Client: My target is acyl carrier protein from Bacillota: MDYLETVIDLISKNLEVPKEKLNAQTDIVNDLDADSLDLVEMVMNIEDEFDIQIDDDVLVNLHTIGDVARELEELDTNR
The starting binder is this nanobody: DVQLQASGGGSVQAGGSLRLSCVASQNLANARLMGWYRQVPGSQRERVALIYRDDTSYAGSVEGRFTISRDNAKNSIYLQMNNLKPEDSAVYYCRAYIGRNYWGQGTQVTVSS

Structure prediction before any mutation:
């Protein structure tokens, strides 16, 4: 599974940002100007896509799309 | 399967209040996400208020005027809407995520000036 591409697709749909503007270095809060509803629904959609639950103390350390993709790969393959 | 039944919509003058209810066919205590969305014909459905992991979040246009809440004993979620504006007119849908997404059928809110 291409975790980076999957995360980019989910974020593009959730925030209505063209996929061409997103990459592993994109900072979700600082570069994308997401509000609290955007972040909540994005996390839930990611958890649904991968059938996982991300702990809150993990979420606070995920800053870029690449960070999210890397963490999801770890959670998905280690369960 | 979970079924959601939305109610409480209606017509009200600007400045008025309405309380929307959404009753689930089963217990909501384990719902990961619950919330209210709204849609005006010809537009995409927009988020209004969410409960996620017991935290509430609101769209900026309704913050301070709307309050989302839940009553697990009644398998219900609510949206208290105060100081209503014509811009709040829409069909309001409730949503619950319990292993998958479930949507209510919607309830119409019409606010006249």
């Amino acid at each position: 599974m291409d975790y980076l591409e999957t995360v980019i697709d989910l974020i593009s749909k959730n925030l209505e940002v063209p996929k061409e503007k997103l990459n592993a270095q994109t900072d979700i809060v600082n570069d994308l100007d997401a509000d609290s509803l955007d972040l909540v629904e994005m996390v839930m959609n990611i958890e649904d896509e991968f059938d996982i639950q991300i702990d809150d103390d993990v979420l606070v350390n995920l800053h870029t799309i690449g960070d999210v993709a890397r963490e999801l790969e770890e959670l998905d393959t280690n369960r | 399967d979970v079924q959601l039944q939305a109610s409480g919509g209606g017509s009200v003058q600007a400045g008025g209040s309405l309380r929307l209810s959404c009753v689930a066919s089963q217990n909501l205590a384990n719902a990961r996400l619950m919330g209210w969305y709204r849609q005006v014909p010809g537009s995409q459905r927009e988020r209004v208020a969410l409960i996620y992991r017991d935290d509430t979040s609101y769209a900026g246009s309704v913050e301070g005027r709307f309050t989302i809440s839940r009553d697990n004993a009644k398998n219900s979620i609510y949206l208290q809407m105060n100081n209503l504006k014509p811009e709040d007119s829409a069909v309001y849908y409730c949503r619950a995520y319990i292993g998958r997404n479930y949507w209510g059928q919607g309830t119409q809110v019409t606010v006249s000036s």
What is the site like?

Consultant: It is mostly helical, with the target's hydrophobic Leu37, Val40, Val43 and Met44 among acidic Asp38, Glu41, Glu47, Asp48 and Asp56. The nanobody meets it with all three CDR loops and some framework. Numbering runs sequentially along each chain, not by an antibody scheme. However credible they seem, these structures and binding effects are computed, not measured.

Client: Round 1 makes the substitution R53K in the binder's CDR2. What happens?

Consultant: It is predicted to be tolerated, without gain. Arg53 forms salt bridges with target Glu47 and Asp56 and hydrogen-bonds to the Ile54 backbone. Lysine keeps only the Asp56 bridge, so a positive charge may be enough here.

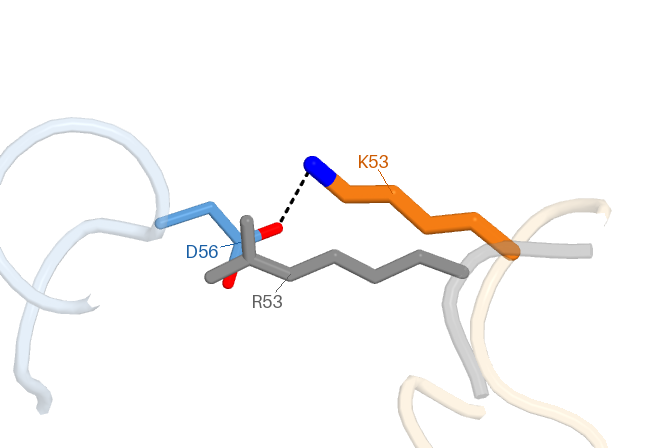
R53K beside target Asp56, with the old side chain gray, the new one orange and the target's residues blue. These views use one predicted model apiece and draw its polar contacts as dashes; the description keeps to bonds found in a majority of the models.

Client: And D54T, next door?

Consultant: Predicted binding is about the same. The pose shifts, but neither aspartate nor threonine touches the target steadily, which may be why.

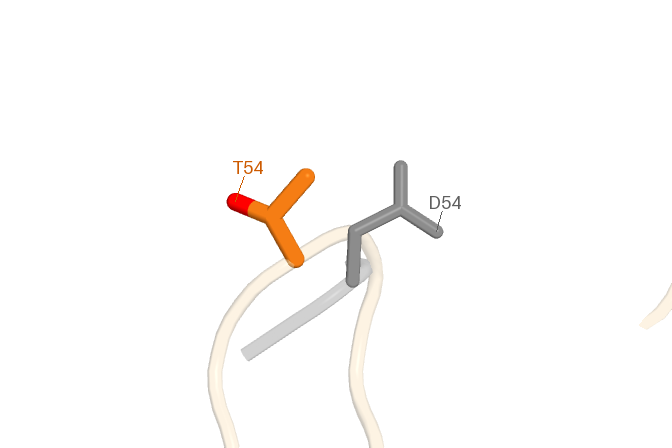
D54T, with no target residue near enough to draw.

Client: What about Y52L, also in CDR2?

Consultant: That variant underperforms in silico. Tyr52 lies against target Val40, Val43 and Met44 and hydrogen-bonds to Glu47. Leucine lacks both ring and hydroxyl, a plausible cause, though there is no reliable pose to inspect.

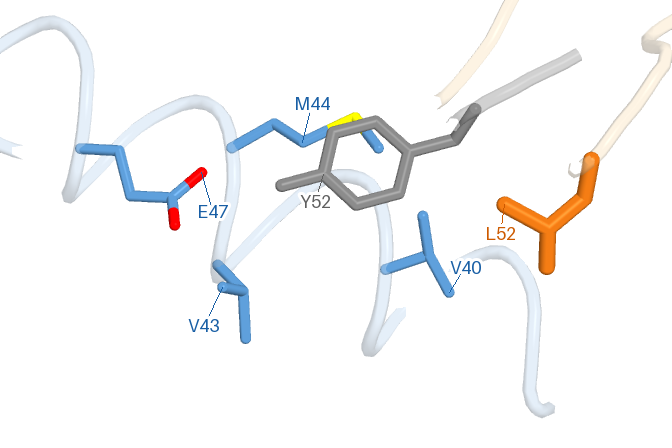
Y52L with target Val40, Val43, Met44 and Glu47.

Client: Round 4 puts Y97P in CDR3.

Consultant: Affinity is expected to hold steady. Proline retains tyrosine's contact with target Met44 but loses the packing and hydrogen bond with Asp48. In the shifted pose, binder Arg32 pairs with target Asp56, perhaps compensating.

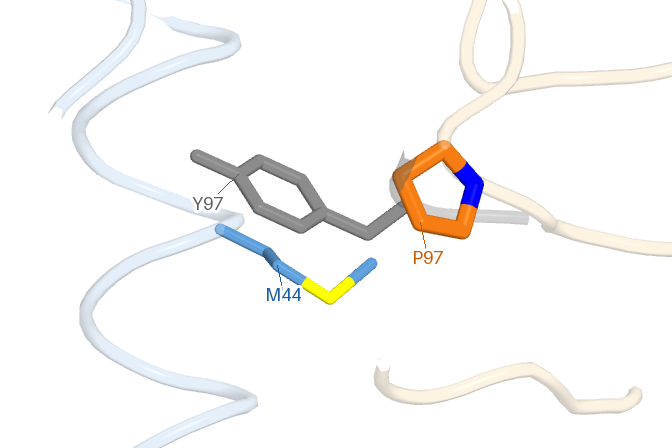
Y97P beside target Met44.

Client: How does A59V in CDR2 fare?

Consultant: It comes out level by the score. Alanine only grazes target Leu37, and valine finds no lasting contact, so the position looks peripheral.

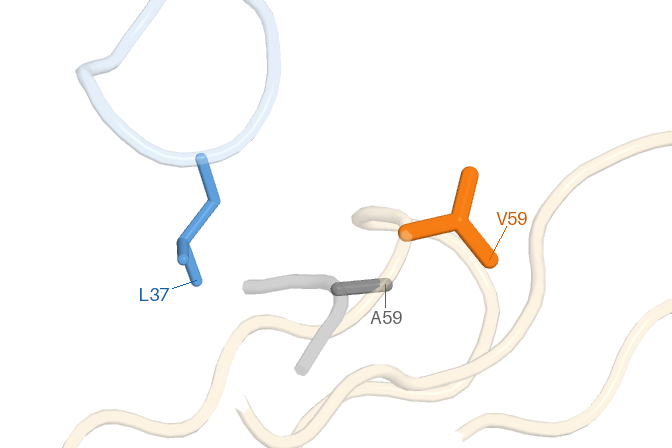
A59V near target Leu37.

Client: Round 6 combines L33W in CDR1 with Y52M.

Consultant: The pair is predicted to be damaging, so the start remains the best design so far. Leu33, which rests on target Met44, becomes much bulkier, and methionine cannot replace tyrosine's hydrogen bond to target Glu47. No trustworthy pose emerges, and either substitution could be responsible.

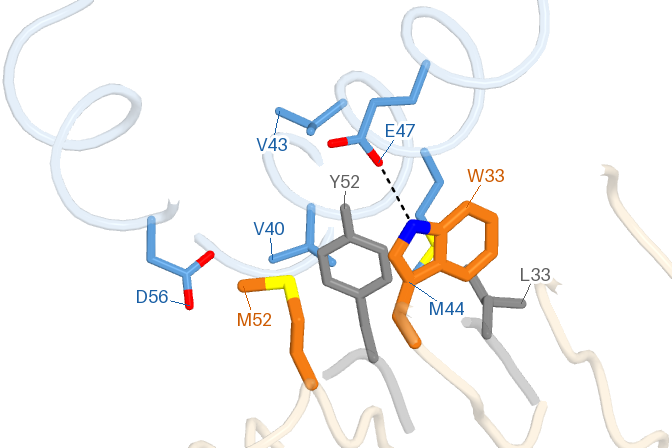
L33W and Y52M with target Val40, Val43, Met44, Glu47 and Asp56.

Client: Round 7 combines Y52H with S57A, both in CDR2.

Consultant: This design is predicted to bind far more tightly and becomes the best design so far. His52 keeps the contacts with target Val40 and Met44 and the hydrogen bond to Glu47, using a smaller ring. Where Ser57 touched only target Leu37, the less polar Ala57 meets Ser36, Leu37 and Val40. Binder Arg32 also gains target Met44 and a salt bridge to Asp51, although binder Tyr37 loses its hydrogen bond to target Glu41. This round alone cannot divide the credit.

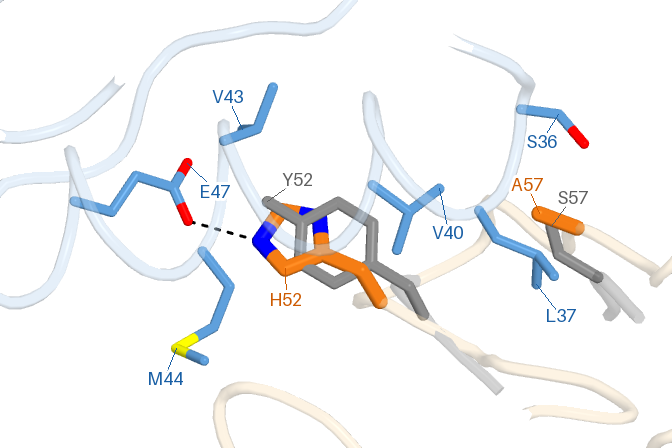
Y52H and S57A with target Ser36, Leu37, Val40, Val43, Met44 and Glu47.

Client: What if H52Y restores the tyrosine, leaving Ala57?

Consultant: The result is far inferior by the score. Histidine's fit against target Val40, Met44 and Glu47 gives way to an uncertain pose. S57A alone therefore does not deliver the gain, which requires His52.

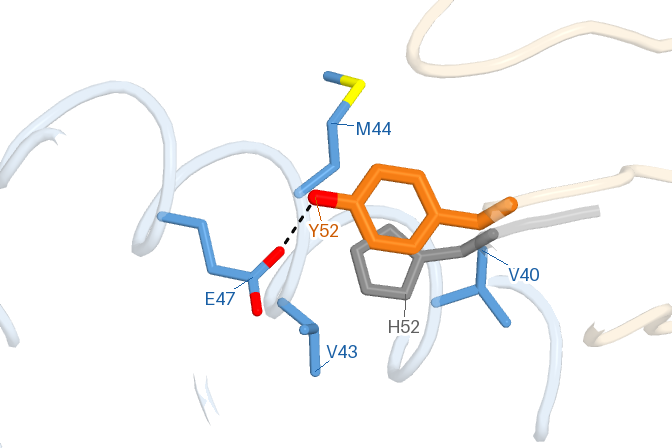
H52Y with target Val40, Val43, Met44 and Glu47.

Client: And A57T, with His52 in place?

Consultant: It is predicted to be tolerated but no better, so alanine stays. Threonine touches the same target residues, Ser36, Leu37 and Val40, suggesting room for a small branched side chain.

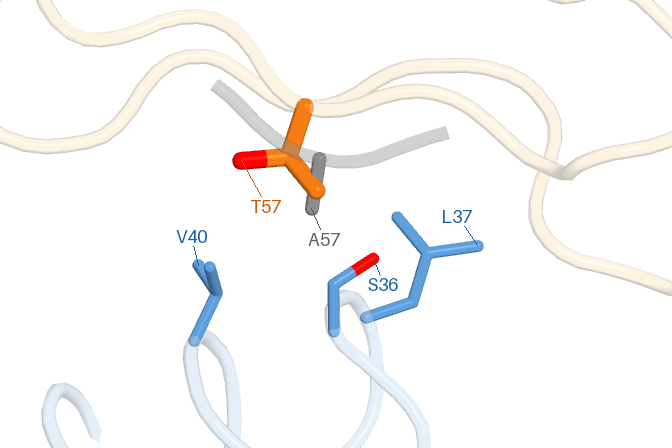
A57T with target Ser36, Leu37 and Val40.

Client: Round 10 makes R32S in CDR1.

Consultant: That is expected to reduce affinity sharply. Arg32 lies along target Met44, Glu47 and Asp48, forms salt bridges with Asp48 and Asp51, and hydrogen-bonds to the target's Ile52 backbone. Short, neutral serine probably cannot sustain this network, and the variant cannot be placed with confidence.

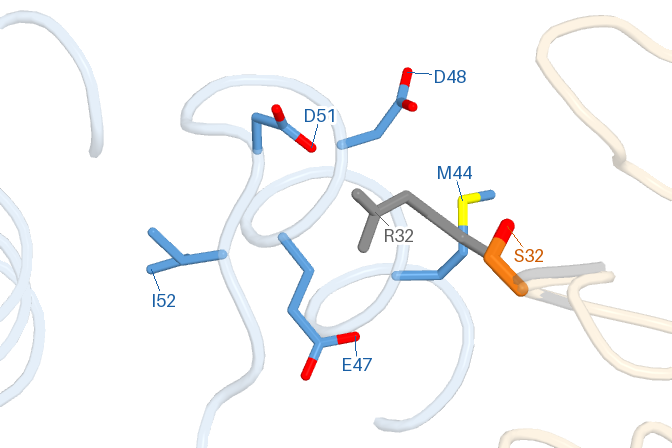
R32S laid onto the earlier pose, with target Met44, Glu47, Asp48, Asp51 and Ile52.

Client: What about H52Y together with R100G in CDR3?

Consultant: It underperforms badly in silico. Binder position 100 has no steady contact either way. Tyr52 still hydrogen-bonds to target Glu47 but trades Met44 for Val43, while binder Arg32 loses target Met44 and Asp51. Given round 8, tyrosine is the likelier cause.

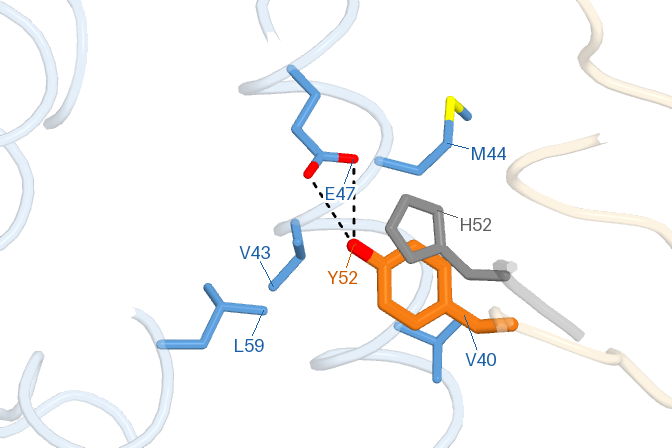
H52Y with target Val40, Val43, Met44, Glu47 and Leu59.

Client: Round 12 pairs R32W with L33M in CDR1.

Consultant: Together they are predicted to be severely damaging, and no dependable pose results. Tryptophan cannot make arginine's salt bridges to target Asp48 and Asp51. That fits the serine result, but replacing Leu33 against target Met44 may also contribute.

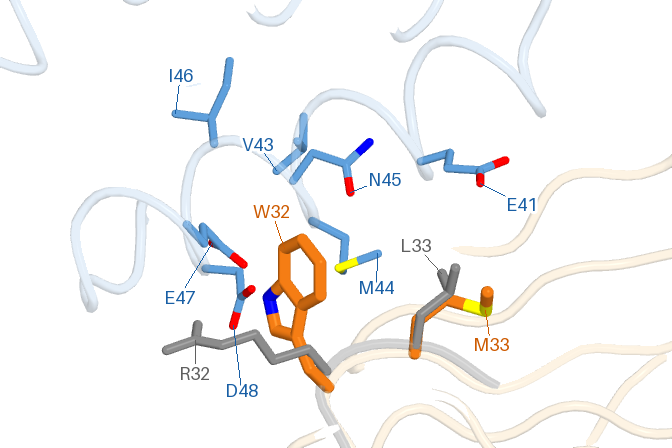
R32W and L33M laid onto the earlier pose, with target residues including Glu41, Met44, Glu47 and Asp48.

Client: How does H52F do?

Consultant: It is predicted to bind more weakly. Phenylalanine covers target Val40, Val43 and Met44 but offers Glu47 no hydrogen bond, and binder Arg32 loses its hold on target Met44 and the Ile52 backbone. Since tyrosine can bond to Glu47 yet also falls short, histidine's advantage probably combines compactness with polarity.

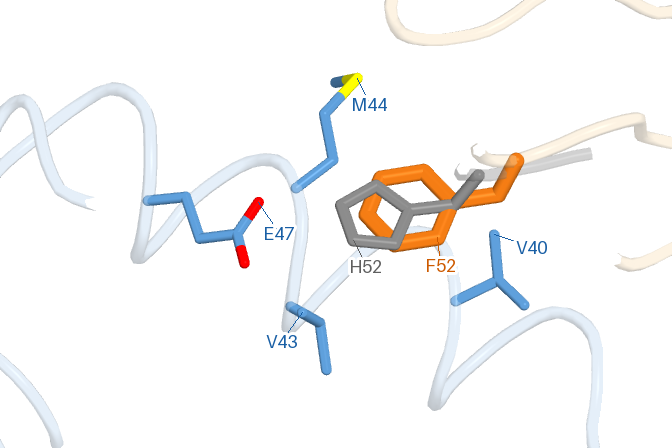
H52F with target Val40, Val43, Met44 and Glu47.

Client: And R53T?

Consultant: This one is inferior by the score. Arginine's salt bridges to target Glu47 and Asp56 disappear, as does its bond to the Ile54 backbone, and threonine merely brushes target Gln53. With lysine tolerated earlier, the position seems to need length and positive charge.

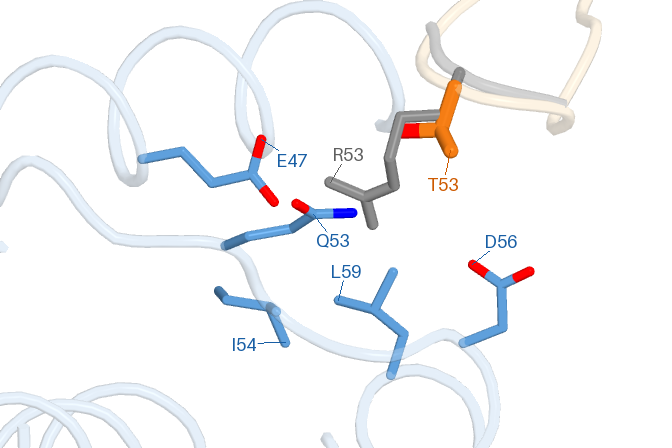
R53T with target Glu47, Gln53, Ile54, Asp56 and Leu59.

Client: Round 15 makes L33Q.

Consultant: Affinity is expected to fall greatly. Like leucine, glutamine touches target Met44, and it even adds a hydrogen bond to the Val40 backbone. However, binder Arg95 loses its salt bridge to target Glu41, and binder Arg32 its contact with target Glu47. One new bond may not repay burying a polar amide against a hydrophobic patch.

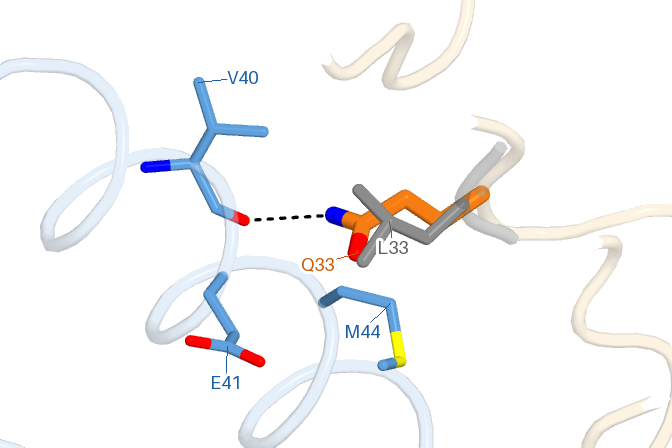
L33Q with target Val40, Glu41 and Met44.

Client: What does A57H do?

Consultant: It is predicted to be damaging. Histidine keeps target Val40 but loses alanine's contacts with Ser36 and Leu37. Because threonine fits, the ring is probably too large.

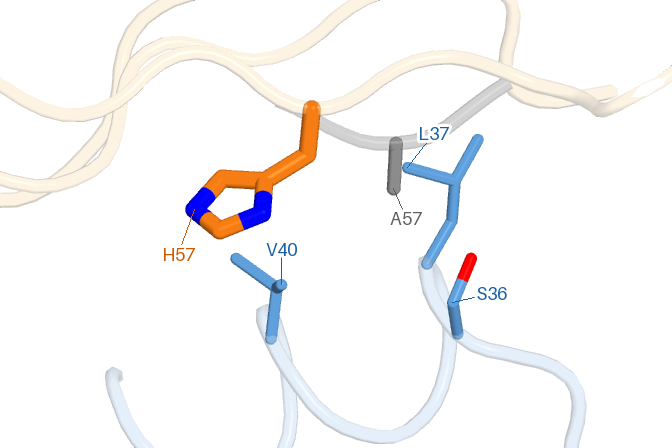
A57H with target Ser36, Leu37 and Val40.

Client: And D55I, in CDR2?

Consultant: It outperforms the best design so far in silico and is kept. Asp55 sat close to target Asp56, negative beside negative. Isoleucine only skims target Val40, Asp56 and Leu59, so relief of repulsion is a likelier explanation than packing. Elsewhere, binder Arg47 gains a salt bridge to target Asp35, while binder Arg32 gives up target Glu47 and the Ile52 backbone.

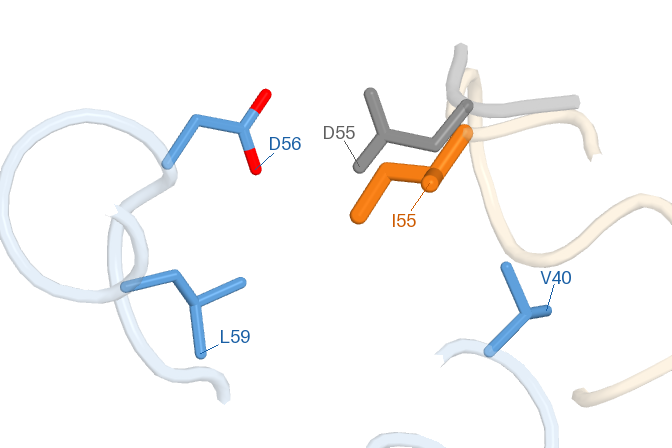
D55I with target Val40, Asp56 and Leu59.

Client: Which design is best overall?

Consultant: The one carrying Y52H, D55I and S57A. It is predicted to bind far more tightly than the start, with moderate confidence in its modelled interface. Its sequence is: DVQLQASGGGSVQAGGSLRLSCVASQNLANARLMGWYRQVPGSQRERVALIHRDITAYAGSVEGRFTISRDNAKNSIYLQMNNLKPEDSAVYYCRAYIGRNYWGQGTQVTVSS

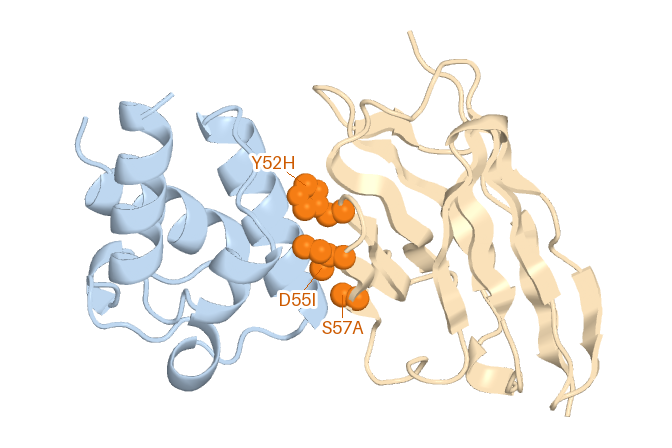
The final complex, with the target pale blue, the binder pale orange and side chains that differ from the start as orange spheres.

Client: So what does this target want from a binder?

Consultant: The predictions favor modest side chains on the hydrophobic patch and positive charges around it. On the patch, they favor nonpolar Leu33 against target Met44, compact His52 hydrogen-bonding to target Glu47, and a small residue at binder position 57, alanine or threonine, against target Ser36, Leu37 and Val40.

Around it, they favor Arg32 reaching target Asp48 and Asp51, and a long positive side chain at binder position 53 reaching target Asp56. The binder's Arg47 and Arg95 also pair with target acids, though neither is varied. Binder positions 54, 59 and 97 each accept the one substitution tried in the starting design.

The predictions argue against removing the charge at binder positions 32 or 53, a polar amide at 33, larger rings at 52, bulk at 57, and an acid at 55 facing the target's Asp56.